The target, a DinB-like domain-containing protein from the Terrabacteria group: MSSAQEMLSRFGDADRCLRHLERSRQELLQLVEGLTDGVLLGRPGPEVWSPAEVLEHLALVEESAGKIIRRLRKVALGEAEPFPPPPPGRTRPDGRFLAPPPMEPKGGLTRAQLLERLEAVRQRLLLEVAESGERLPRPPTYAHPFFGELTALGWLQTLAYHERHHLQQLRQRLSRLAP

The starting binder, a 69-residue miniprotein: SEEEEDEELLRFLLELAGPENPEIARFFFELFKRNGIPKKEAQELFKNFWEQVKKGNPEAFLFALYFFQ

Predicted structure:
Amino acid sequence: MSSAQEMLSRFGDADRCLRHLERSRQELLQLVEGLTDGVLLGRPGPEVWSPAEVLEHLALVEESAGKIIRRLRKVALGEAEPFPPPPPGRTRPDGRFLAPPPMEPKGGLTRAQLLERLEAVRQRLLLEVAESGERLPRPPTYAHPFFGELTALGWLQTLAYHERHHLQQLRQRLSRLAP
Amino acid sequence: SEEEEDEELLRFLLELAGPENPEIARFFFELFKRNGIPKKEAQELFKNFWEQVKKGNPEAFLFALYFFQ
């Protein structure tokens, strides 16, 4: 098992992975509840996301992975076509790609809007995990840029990893602000 | 030592990315270091990422830029 697969496999099956997500969400919400709006919305530095921007980013990533899980279920059932291959020739000579990802936060959301979005994407994810059921660990797969080809369960595991990662990142950044 | 681990990781990334792509290797070195990703995990993540780049996956660069940010 590769190091990357070990980073994901520790989150276990669907039930364990959802418990990890519930715990990280509870810790995240408690952390955010303790922040003033000034700290929540303020960037610590010009290239460092504010806590609010991190929250928006988490919602965007969870929404994207949830759509992938949904499509993997539909492909398995013959209700959708397999994922299309990426278009050819979209790289620069230095290897950079031209299309931006949907993962960059736009900013400008209030505390209430962020919390509402986080709840909404989580409810959609939970529904999709329930609908996929026993198929979660089964083919088909879709490639994650860092983790390679993943089943729907693998994609769910990336969300558990990703939310825990940003929670720890936020704690570290916020600890540098508190005397 | 941490300095020895950092040097080993940067060398790995430079070797994998090739002589044409040293800035990509250095960017990911700083990204992984800034985010506390251990050497072994960073090597595997970059290897998978680079394979997607070579396959012509246009989303891989942009996703990777933001995944750990």

The site includes a target loop carrying Pro145 and Phe146, a helical face bearing Tyr161, His162, His165, His166 and Gln169, and the target's N-terminus from Ser2 to Met7. Trp49, His57, Met103 and Glu104 line another side. The binder approaches mainly through helices 2, 3 and 4 and its tail. All structures and outcomes here come from computation, with no experiment behind them.

## Candidate 1

What do L45M, F63Y and F67W do to the starting design?

Result: A predicted gain, making this the running best. Binder Trp67 keeps phenylalanine's place among target His144, Phe146, Phe147, Tyr161 and His162, and its larger ring may fill that pocket better. Binder Met45 gives up target Ala4 and Tyr63 gives up target His144, so the contacts single out no cause.

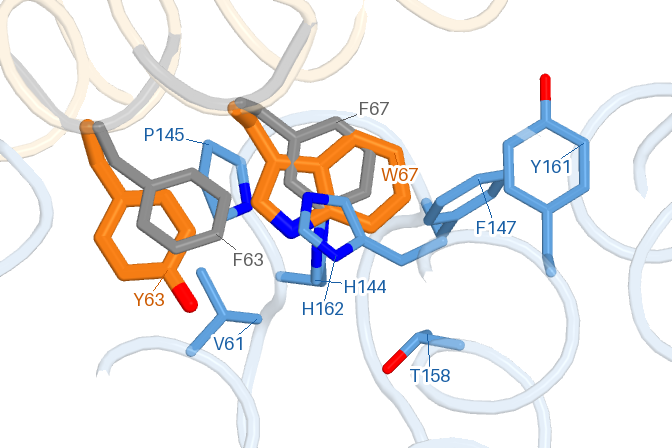
F67W and F63Y near target His144, Pro145, Phe147 and Tyr161, with old side chains gray, new ones orange and target residues blue. The close-ups each come from a single predicted structure, whose polar contacts are dashed; the text counts only contacts that most of the models share.

## Candidate 2

How does the binder fare with A60I and F68Q?

Result: A large predicted loss, with no reliable placement on the target. Binder Phe68 lies against target Phe146, Tyr161 and His165, an aromatic patch that polar glutamine probably covers poorly. Isoleucine may also crowd the spot where binder Ala60 grazes target Pro145.

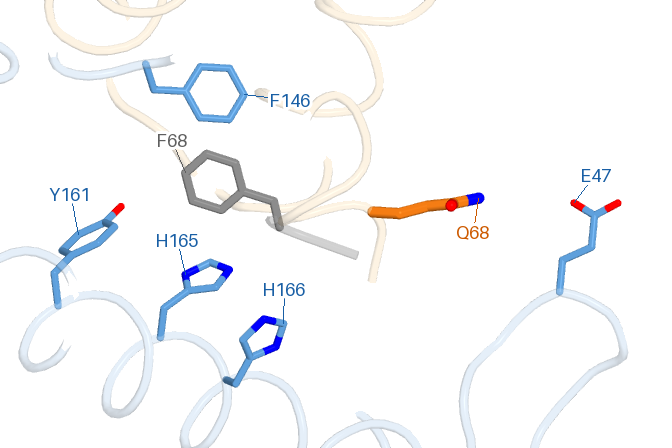
F68Q, overlaid on the earlier pose, beside target Phe146, Tyr161 and His165.

## Candidate 3

What follows from A64R, Y66T and Q69F?

Result: The candidate scores far below the running best, and its position is uncertain. Arginine brings length and charge where binder Ala64 meets target Phe146, a plausible clash. Threonine removes binder Tyr66's hydroxyl, a partner for target Glu104, while phenylalanine replaces Gln69 beside target Trp49. Their separate effects are unknown.

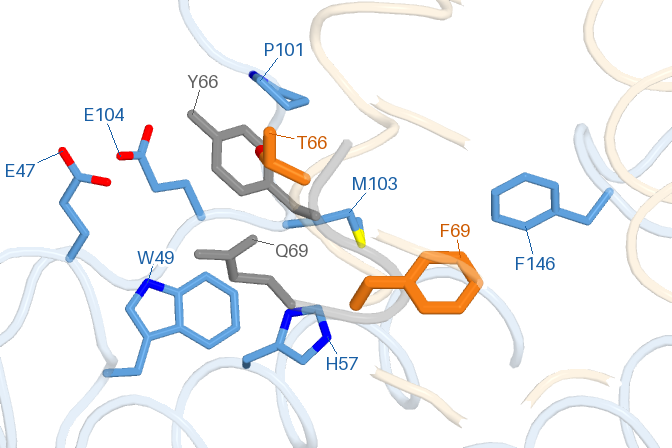
Y66T and Q69F, overlaid on the earlier pose, near target Trp49, His57 and Glu104.

## Candidate 4

Do E44D and P58R help or hurt?

Result: They are expected to help, and both are carried forward. Binder Glu44 merely rests against target Ser2, whereas Asp44 hydrogen-bonds to it and to the backbone of target Ala4. A short carboxylate plausibly suits the exposed amides at this helix's start. Binder Arg58 only skims the target, replacing proline's contact with target Gly89.

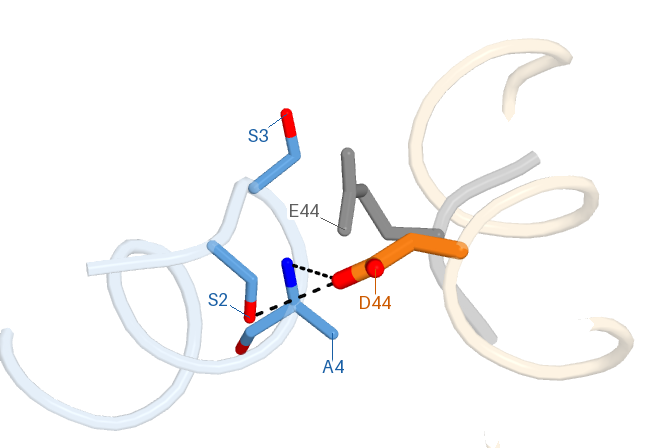
E44D beside target Ser2, Ser3 and Ala4.

## Candidate 5

What happens with Q52M and Y66T?

Result: The modelled interface improves, and this becomes the running best. Binder Gln52 hardly reaches target Ala143, but Met52 settles against both Ala143 and Pro145, a good match for a flexible nonpolar chain. Binder Thr66 retains the backbone hydrogen bond to target His57. Threonine is thus tolerated, which shifts suspicion in candidate 3 toward its companions.

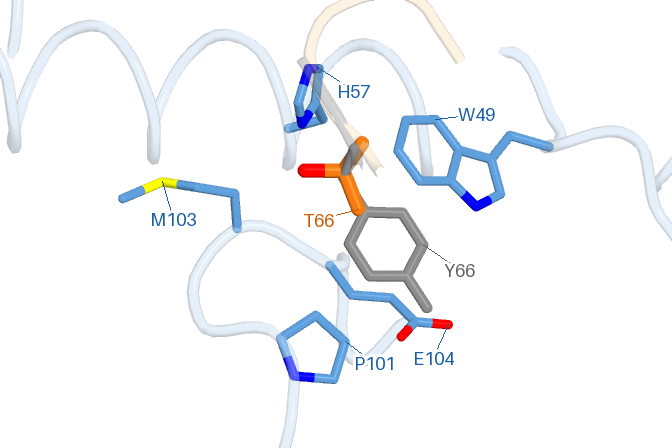
Y66T among target Trp49, His57, Met103 and Glu104.

## Candidate 6

Where do N48L and W67I leave the design?

Result: It is expected to be a much weaker binder, and no dependable pose emerges. Leucine cannot reproduce binder Asn48's side-chain hydrogen bond to the backbone of target Phe146. Isoleucine at binder position 67 probably leaves much of the aromatic pocket empty. Either could be responsible.

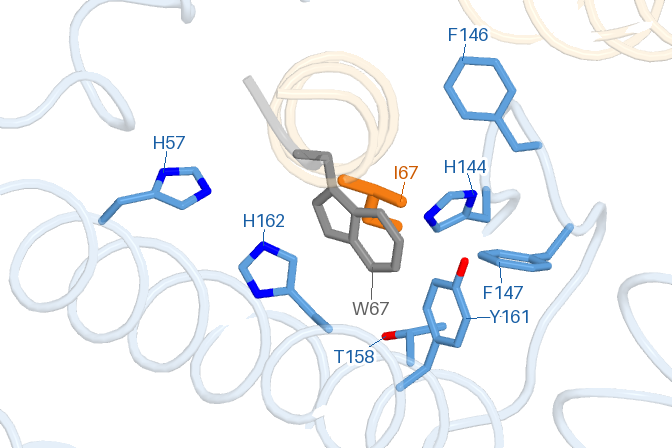
W67I near target His144, Phe146, Phe147, Tyr161 and His162.

## Candidate 7

What is the effect of E41V with E59G?

Result: The pair scores above the running best and is kept. Binder Glu41 touches only target Ser3, while Val41 also meets Ala4 and Met7, nonpolar neighbours that likely prefer it to a charge. Binder position 59 makes no lasting contact either way, though an indirect effect remains possible.

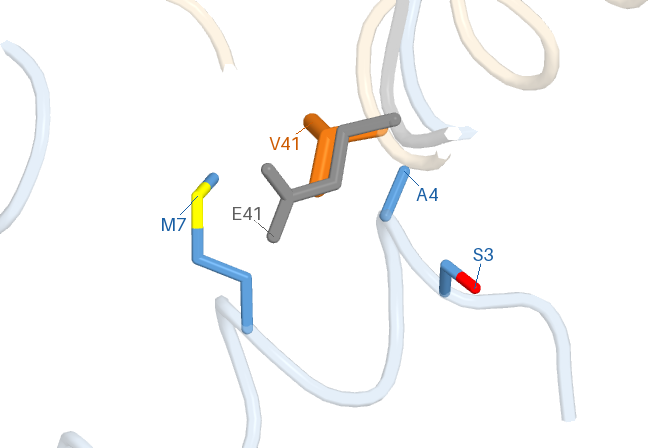
E41V beside target Ser3, Ala4 and Met7.

## Candidate 8

How do K55V and Q69I compare with the running best?

Result: They bring a predicted loss. Binder Ile69 preserves glutamine's contact with target Trp49 and the backbone hydrogen bonds to target Gln169 and Arg173. Binder Val55 drops a faint contact with target Pro88, and Leu62 leaves target Phe97. These small shifts offer no clear explanation.

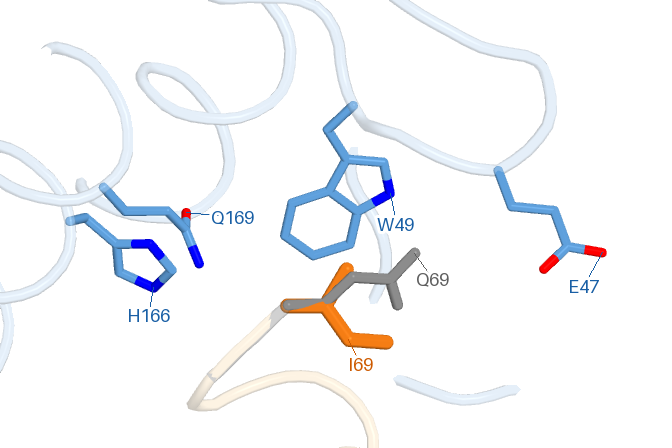
Q69I near target Glu47, Trp49 and Gln169.

## Candidate 9

What comes of D44H and F68M?

Result: The modelled interface deteriorates sharply. Binder His44 hydrogen-bonds to target Ser2 but loses aspartate's bonds to the backbone of Ser3 and Ala4. Binder Met68 still reaches target His165 but leaves Phe146 and Tyr161. Both losses plausibly matter.

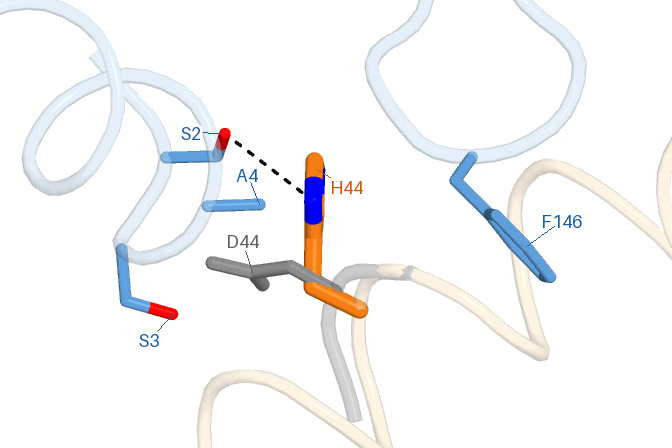
D44H beside target Ser2, Ser3 and Ala4.

## Candidate 10

Do I37N and M45Y change the outlook?

Result: They are expected to hurt badly, leaving the binder without a trustworthy pose. Binder Met45 nestles against target Phe146 and Phe147, where a bulky, rigid tyrosine may not fit. Binder Ile37 only brushes target Tyr161, although making it polar could disturb its own loop.

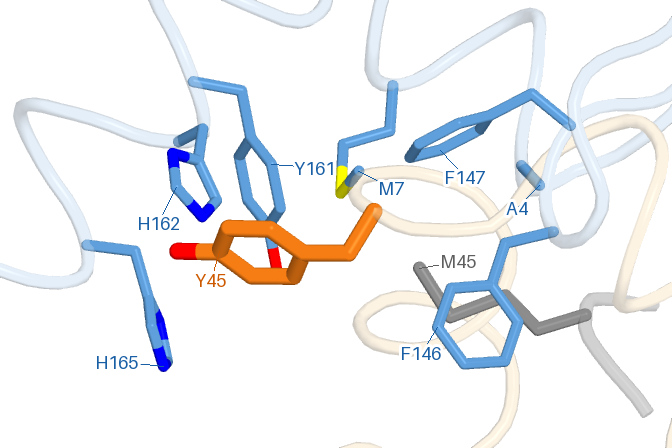
M45Y, overlaid on the earlier pose, near target Met7, Phe146 and Phe147.

## Candidate 11

What does the binder make of N35Q and A64F?

Result: It scores far below the running best. Binder Asn35 hydrogen-bonds to target His165 and Gln169; the longer glutamine loses the Gln169 bond. Binder Phe64 extends beyond target Phe146 to His144 and Pro145, yet binder Phe32 loses Phe146. The added bulk may displace a useful neighbour.

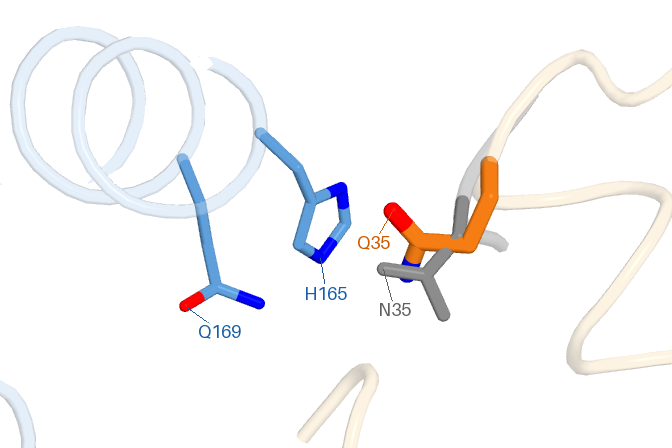
N35Q beside target His165 and Gln169.

## Candidate 12

How do M45I, R58W and F68L turn out?

Result: The predicted loss is large. Binder Ile45 keeps methionine's partners, and Trp58 adds target Thr91, but Leu68 no longer reaches target Tyr161. Binder Phe32 also loses target Phe146, and Asn35 its bond to target Gln169. Leucine may be an incomplete substitute for the ring, though it is not tested alone.

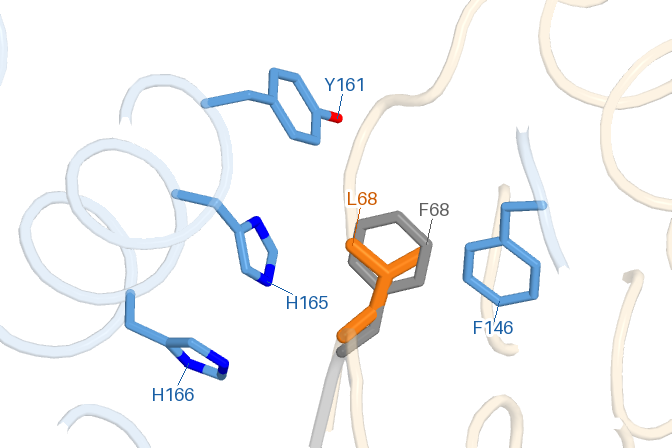
F68L among target Phe146, Tyr161, His165 and His166.

## Candidate 13

What about F32L, L62I and F68T?

Result: A far weaker binder is expected, and its placement is unresolved. Binder Phe32 and Phe68 both contact target Phe146, so losing the two rings probably loosens the hold on it. Isoleucine also reshapes binder position 62, where leucine meets target Phe97, Pro101 and Pro102.

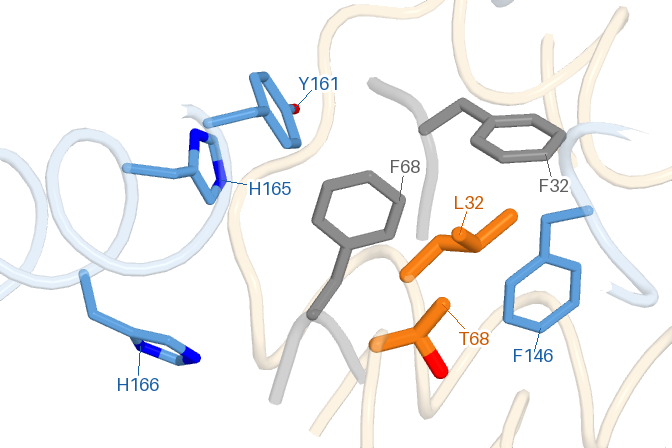
F68T and F32L near target Phe146, Tyr161 and His165.

## Candidate 14

Where do D44E, W67Y and Q69D land?

Result: The candidate scores about level, and the running best stays. Binder Glu44 keeps aspartate's bonds to the backbone of target Ser3 and Ala4. Binder Tyr67 retains tryptophan's pocket partners except target Val61, and Asp69 preserves glutamine's contacts. Keeping an acid at 44 and a ring at 67 seems to conserve the essential chemistry.

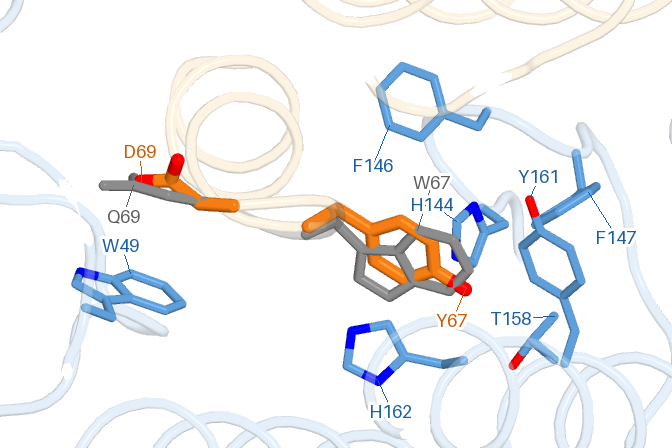
W67Y and Q69D near target Trp49, His144, Phe147 and Tyr161.

## Candidate 15

What do M52Y and F68L do together?

Result: The modelled interface deteriorates. Binder Tyr52 gains a hydrogen bond to the backbone of target Ala143 but gives up methionine's contact with target His144. Binder Leu68 again misses target Tyr161, strengthening the inference that this patch prefers phenylalanine.

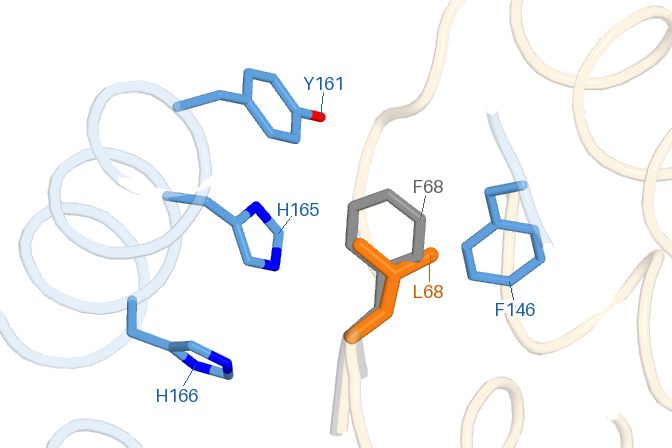
F68L beside target Phe146, Tyr161 and His165.

## Candidate 16

Are N48I, M52I and Q69H expected to help or hurt?

Result: They are expected to hurt. Binder Ile48 adds target Phe147 but forfeits the hydrogen bond to Phe146's backbone. Binder Ile52 keeps target Pro145 while losing Ala143 and His144, and Asp44 loses its bond to target Ala4. A new bond from binder His69 to the backbone of target Glu47 apparently does not compensate.

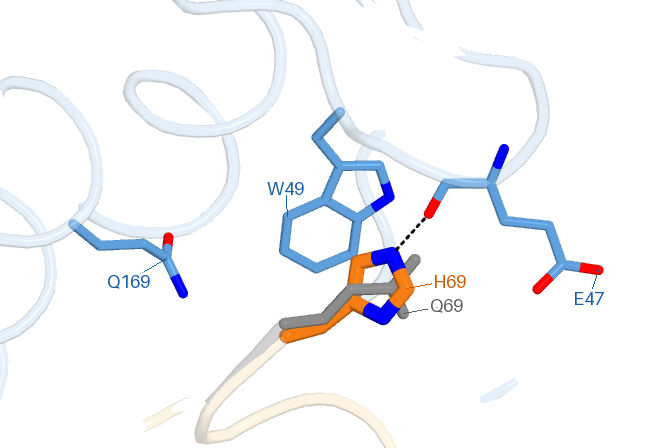
Q69H near target Glu47, Trp49 and Gln169.

## Candidate 17

What changes with L16V, F27Q and V53Y?

Result: The candidate is expected to be a stronger binder and becomes the running best. None of these binder positions holds a consistent target contact before or after. Binder Gln69 gains a bond to the backbone of target Glu47, while other contacts disappear, including binder Phe49's with target Phe146. The contacts leave this gain unexplained.

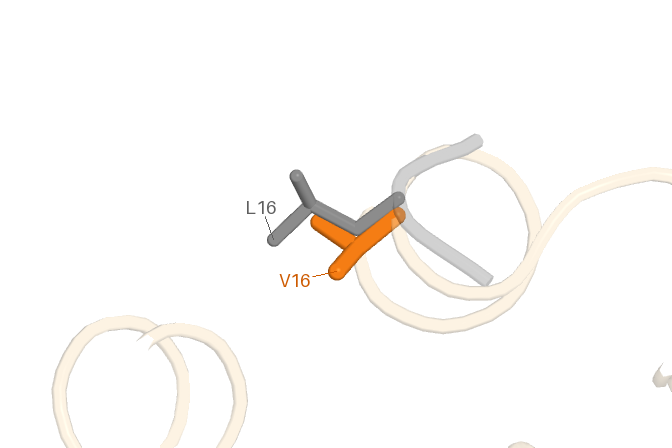
L16V, with no target residue close enough to draw.

## Candidate 18

How does the design respond to K40E, M52Q and T66Y?

Result: It scores below the running best. Binder Tyr66 adds contacts with target Trp49, Met103 and Glu104, but Gln52 loses target His144 and Pro145 and only grazes Ala143. Binder position 40 stays marginal to target Ser3. Two mutations undo candidate 5, suggesting that Met52's packing is worth more than Tyr66's, though neither is isolated.

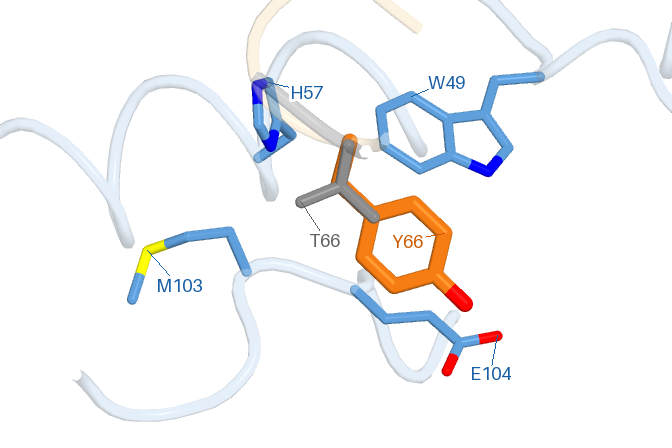
T66Y among target Trp49, His57, Met103 and Glu104.

## What the target wants

The overall best is candidate 17, which scores far above the start and has a confidently modelled interface. It accumulates the mutations of candidates 1, 4, 5, 7 and 17.

Its sequence: SEEEEDEELLRFLLEVAGPENPEIARQFFELFKRNGIPKKVAQDMFKNFWEMYKKGNRGAFLYALTWFQ

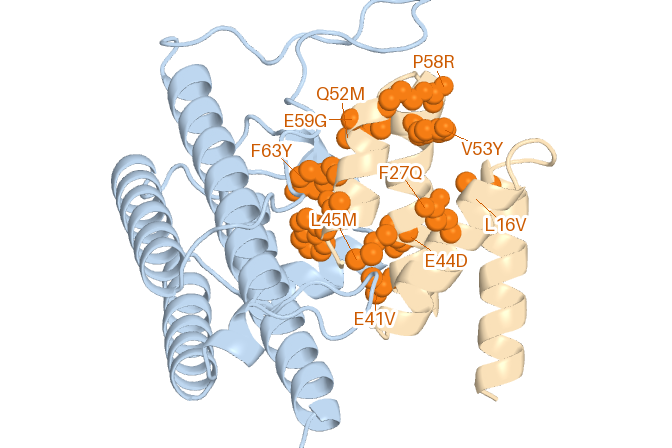
The whole final complex, with the target pale blue, the binder pale orange and side chains differing from the start as orange spheres.

The predictions favor surrounding target Phe146 with binder Phe28, Phe32, Met45, Ala64, Trp67 and Phe68. Binder position 67 appears to need an aromatic ring, with tyrosine a plausible alternative. Position 68 appears to need phenylalanine's reach to target Tyr161, since every candidate replacing it scores lower. Flexible methionine is favored at binder positions 45 and 52, valine at 41 and small alanine at 60 and 64.

Among polar contacts, the predictions favor an acid at binder position 44 for the target's N-terminal backbone, Asn48 for the backbone of target Phe146, and Asn35 for target His165 and Gln169. Binder positions 66 and 69 hydrogen-bond largely through their backbones, although their side chains may still matter.

The predictions argue against removing the rings at binder positions 67 and 68, adding bulk at 45 or 64, and trading the hydrogen bonds of 44 or 48 for packing. Because the mutations always come in groups, each of these preferences remains an inference.